Mutating a nanobody against a Bacteroides DUF4136 protein

The target was a DUF4136 domain-containing protein from Bacteroides.

Target sequence: MLLVCTPMLFAGNINDLFEKWKKDYQKSELVKWEEKIATEKDNAEIREESGIADLSVKKGEGFESSSAEVAKVLRADMANLKIDQPFVPIFNQKLPDNTLITILGHKGSKNWDKAYIVVVDKNNKSTVFRVEGSLSDASYKEHIESTVAMINQMAAMMSMMK

Starting nanobody, numbered sequentially along the chain: QVQLVETGGGLVQPGGSLRLSCTASGFKKPIVYMTWYRQAPGKQRELVAVIMNLGSIDNYTDSVRGRFTISRDNTKNMVYLQMNSLKPEDTAVYYCNVNGTDSWGQGTQVTVSS

All structures and binding outcomes here were computational predictions, and none was measured.

Variant 1. N59→V scored far below the starting design, the first reference. In CDR2, N59 had hydrogen-bonded to the backbone of target M158 and rested against M158 and M161. Valine cannot make that side-chain bond, which may be why the variant could not be placed reliably.

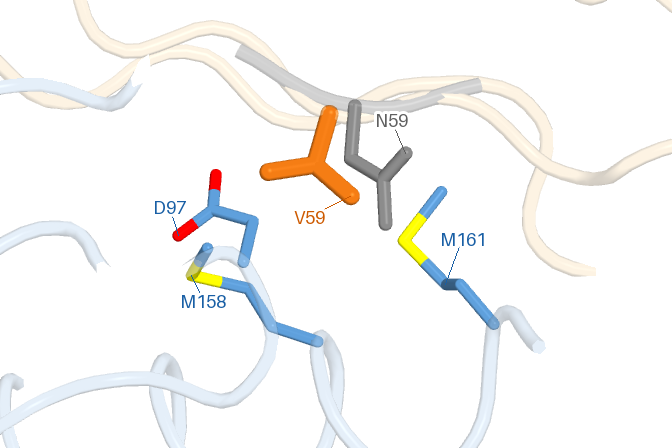
N59→V near target D97, M158 and M161, with the old side chain gray, the new one orange and target residues blue. The close-ups each come from a single predicted structure, whose polar contacts are dashed; only those that persist from model to model count as bonds in the text.

Variant 2. D58→G + N99→Y was predicted to impair binding severely. D58 in CDR2 had formed a salt bridge with target K122, while N99 in CDR3 lay against target M150. Lost charge or added bulk could have been responsible, but the modelled complex was too uncertain to tell.

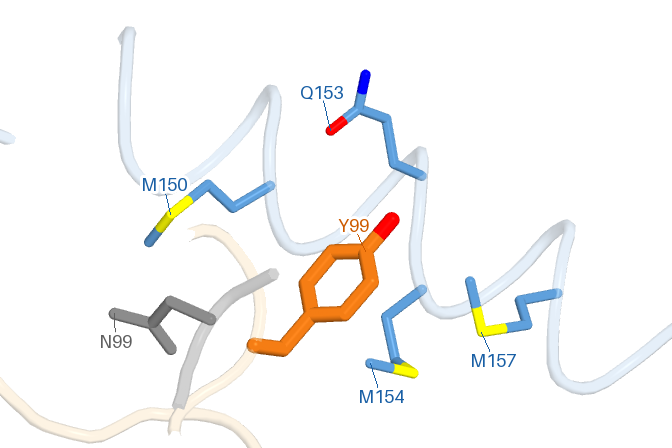
N99→Y beside target M150, Q153, M154 and M157.

Variant 3. N59→R was a far better predicted binder and became the reference. Arginine gave up the hydrogen bond to target M158 but reached D97 and D121 for salt bridges and T99 for a hydrogen bond. Its long stem still lay along M158 and M161. Pairing with the acidic residues apparently outweighed the nearby positive charge of target K122.

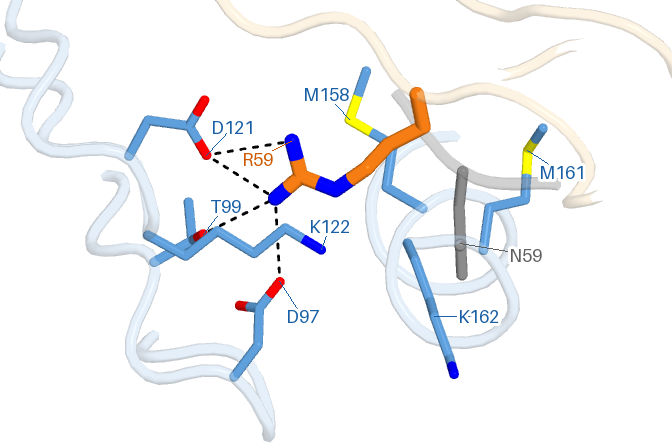
N59→R among target D97, T99, D121, K122, M158, M161 and K162.

Variant 4. V50→D + N99→P scored far below the reference and gave no trustworthy complex. V50 in CDR2 had nestled against target M157, M158 and M161, an oily setting ill suited to aspartate. Proline might also have distorted CDR3, so neither mutation could be blamed alone.

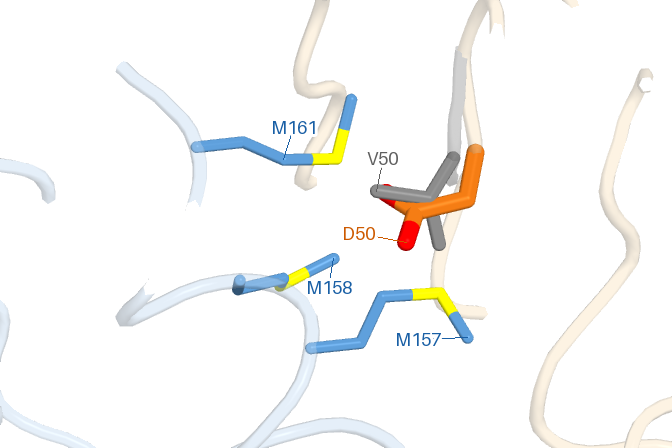
V50→D, laid onto the reference pose, with target M157, M158 and M161.

Variant 5. K29→G + R59→N was predicted to bind much more weakly. K29 in CDR1 had only grazed the target. Restoring N59 recovered the hydrogen bond to target M158 but surrendered the salt bridges to D97 and D121, and the nanobody shifted. Given variant 3, losing arginine was the likelier cause.

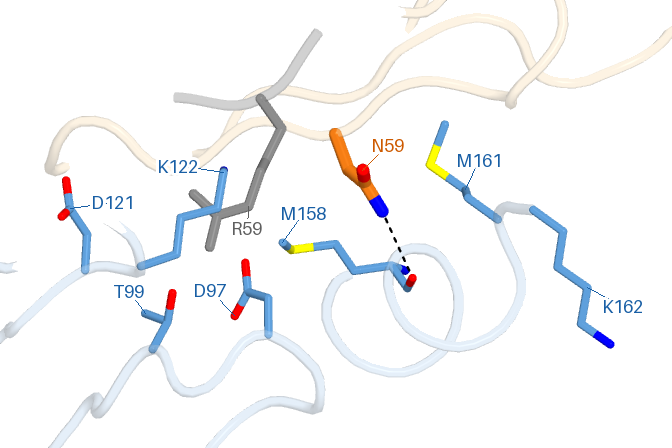
R59→N with target D97, T99, D121, K122, M158, M161 and K162.

Variant 6. Y33→V + V50→T was a much poorer predicted binder, with no dependable placement. The ring of Y33 in CDR1 had covered target Q153, M154 and M157. Valine offered less surface, and threonine brought a hydroxyl to the neighboring methionines, so either may have weakened the hold on this helix.

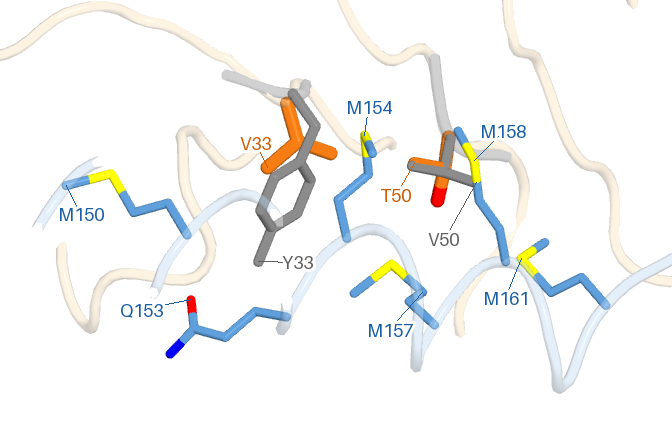
Y33→V + V50→T, laid onto the reference pose, along target M150, Q153, M154, M157, M158 and M161.

Variant 7. P30→K scored far below the reference. The CDR1 proline had sat against target S50, whereas lysine only brushed E49, forming no salt bridge. Further away, binder R59 lost its bonds to target D97 and T99, suggesting that the disturbance spread across the interface.

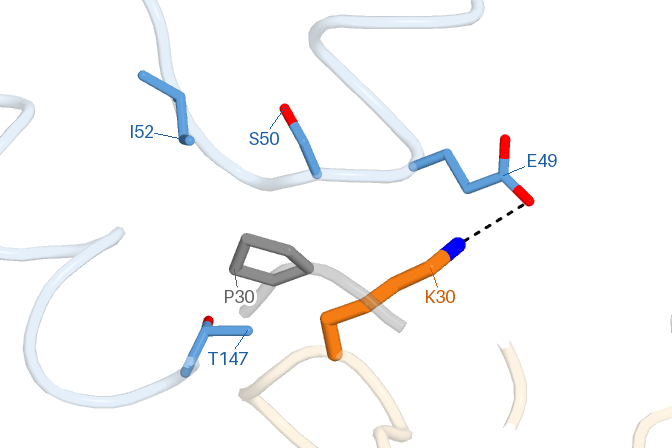
P30→K near target E49, S50, I52 and T147.

Variant 8. K29→G + S56→E was predicted to impair binding greatly. S56 in CDR2 had made a backbone hydrogen bond with target T127. Glycine may have loosened CDR1, or glutamate may have been repelled by target E64, but no credible complex emerged to distinguish these ideas.

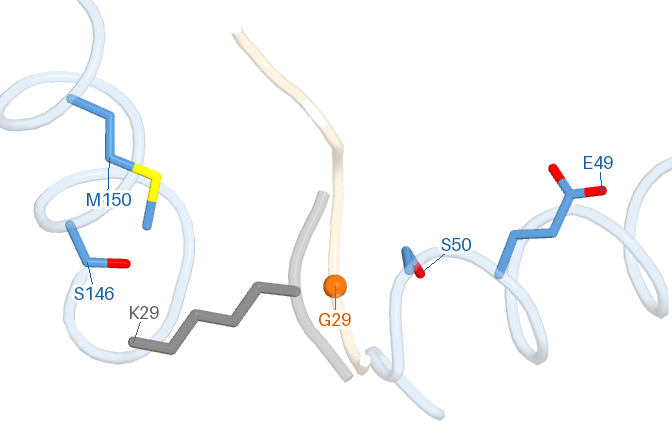
K29→G near target E49, S50, S146 and M150.

Variant 9. P30→T + Y33→N was predicted to bind far more weakly, and its position on the target remained uncertain. It removed both the proline against target S50 and the ring over Q153, M154 and M157. As in variant 6, a smaller residue at binder position 33 probably covered the helix poorly, though that change was never isolated.

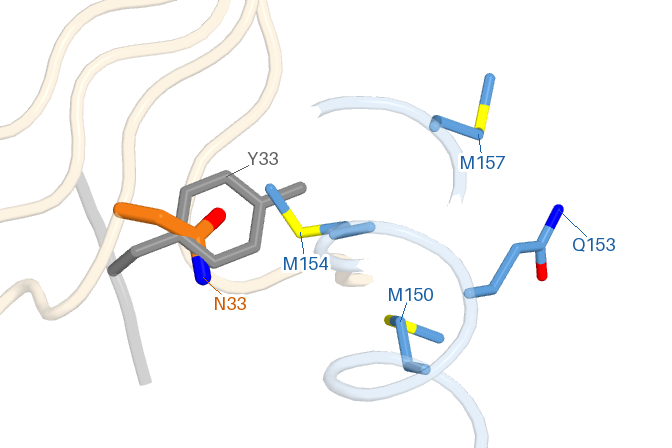
Y33→N facing target M150, Q153, M154 and M157.

Variant 10. K29→F + S56→N scored above the reference and replaced it. Where lysine had hardly made contact, the backbone of F29 hydrogen-bonded to the backbone of target E49 and S50. Binder F27 settled against target E49, and binder K28 formed a salt bridge with target E48. N56 lost the bond to target T127, so better seating of CDR1 seemed the likelier benefit, although the mutations were not separated.

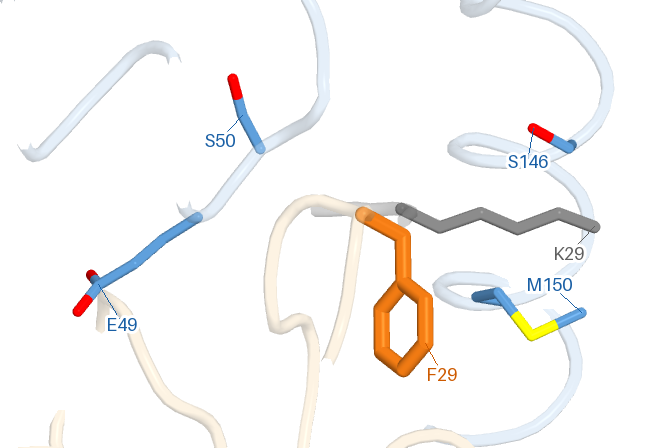
K29→F near target E49, S50, S146 and M150.

Variant 11. V32→L was a poorer predicted binder. The CDR1 valine had fitted against target M150 and I151; leucine kept M150 but exchanged I151 for T147. Both side chains are hydrophobic, so shape presumably favored the shorter one.

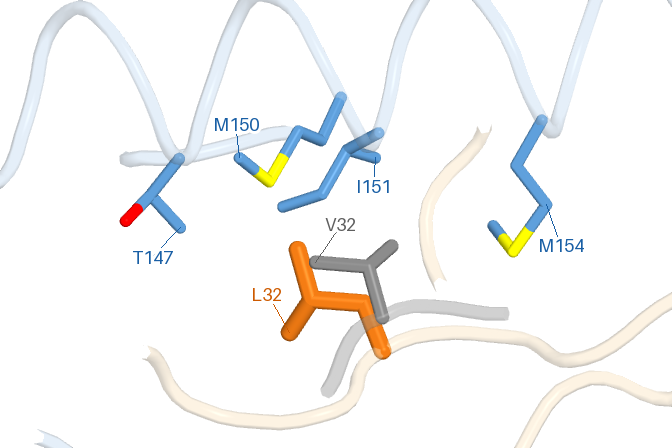
V32→L among target T147, M150, I151 and M154.

Variant 12. N99→M was predicted to impair binding sharply, leaving no reliable pose. Methionine might seem a natural partner for target M150, yet this lone mutation showed that asparagine mattered. Its compact size or an influence on CDR3 shape could be the reason; the contacts did not settle it.

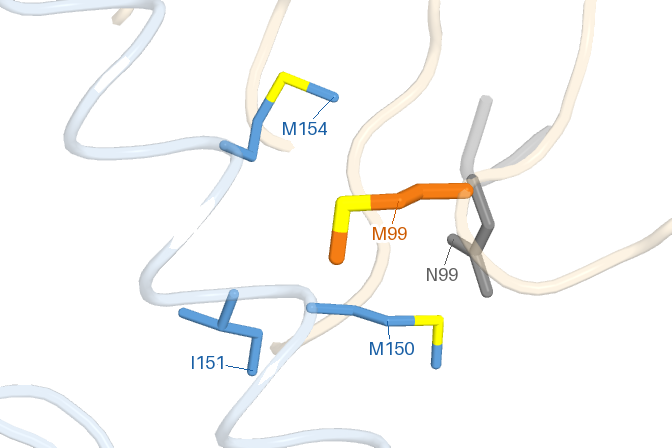
N99→M beside target M150, I151 and M154.

Variant 13. I57→S scored far below the reference. The CDR2 isoleucine had reached target I101, V119, D121 and M158. Serine kept only M158 of these and hydrogen-bonded to D97 and T99, while CDR1 also lost contacts. The new polar bonds apparently could not replace a well-filled hydrophobic site.

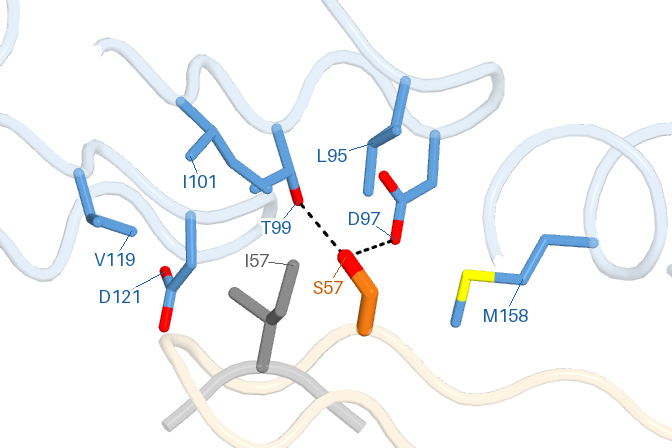
I57→S among target L95, D97, T99, I101, V119, D121 and M158.

Variant 14. P30→I + G55→V was predicted to improve binding and was carried forward as the reference. I30 leaned on target I52, where proline had met S50. In CDR2, V55 pressed against target V119 and T127, which glycine had scarcely reached. Both added nonpolar contact, so either or both could have helped.

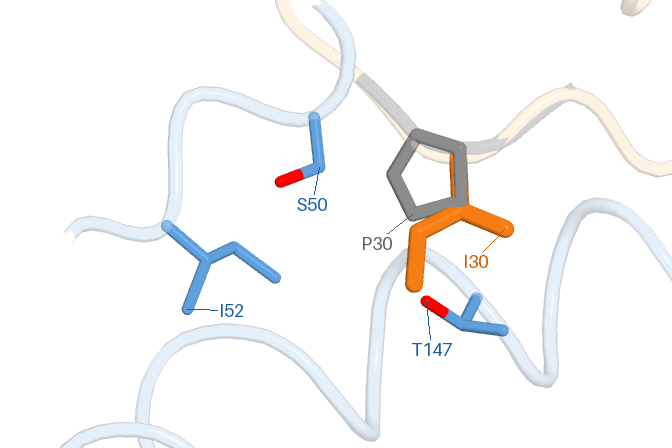
P30→I near target S50, I52 and T147.

Variant 15. F27→K + N99→H was a far poorer predicted binder. K27 stayed against target E49 and added a hydrogen bond to its backbone, while H99 still touched target M150. These contacts did not explain the drop, but variant 12 made the loss of N99 the main suspect.

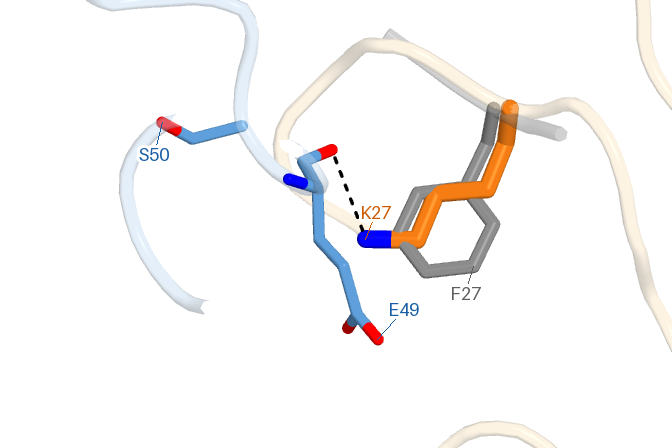
F27→K beside target E49 and S50.

Variant 16. F29→G + V55→G was predicted to bind more weakly. G29 kept the backbone bonds to target E49 and S50, so those did not require phenylalanine. However, binder F27 lost its fit against target E49, and G55 largely released target V119 and T127. A looser CDR1, the missing valine or both could account for this.

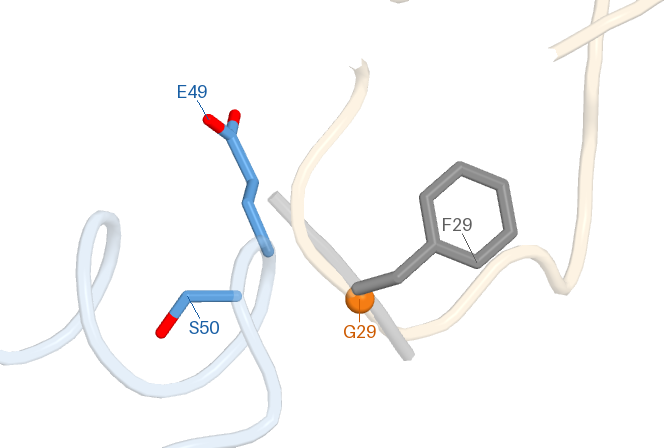
F29→G beside target E49 and S50.

Variant 17. F27→P + L54→P scored about level with the reference, which was retained. P27 kept only a faint contact with target E49. In CDR2, P54 met target I117, whereas leucine had merely skimmed T127 and F129. The changes may have offset each other, or neither mattered much.

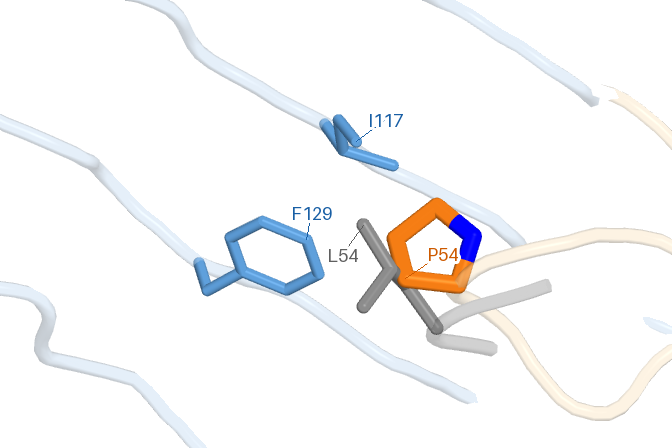
L54→P near target I117 and F129.

The best design was variant 14, which carried K29→F + P30→I + G55→V + S56→N + N59→R. It scored far above the start, with a confidently predicted interface.

Final sequence: QVQLVETGGGLVQPGGSLRLSCTASGFKFIIVYMTWYRQAPGKQRELVAVIMNLVNIDRYTDSVRGRFTISRDNTKNMVYLQMNSLKPEDTAVYYCNVNGTDSWGQGTQVTVSS

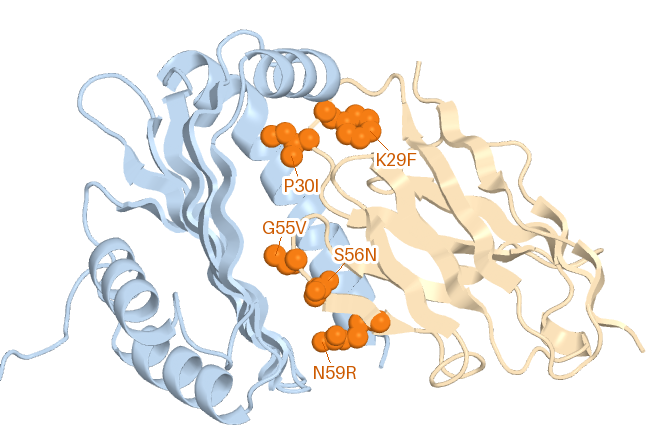
The final complex, with the target pale blue, the nanobody pale orange and side chains differing from the start as orange spheres.

The predictions favored a binder that covered the target's methionine-rich helix, from M150 to M161, with well-fitted side chains: a compact valine at binder position 32, an aromatic ring at 33, a nonpolar residue at 50 and asparagine at 99. Beside that helix, they favored hydrophobic I57 against target I101 and V119, and a long, positive R59 reaching target D97 and D121. Single mutations supported V32, I57, R59 and N99, while the case for Y33 and V50 rested on paired changes.

At the edges, the favored design held target E48 to I52 through the charge of binder K28, the backbone of F29 and nonpolar I30, and met target V119 and T127 with V55. The changes to avoid, by these predictions, were lysine at binder position 30, leucine at 32, serine at 57, short side chains at 59 and replacement of N99, and probably also shrinking Y33 or making V50 polar.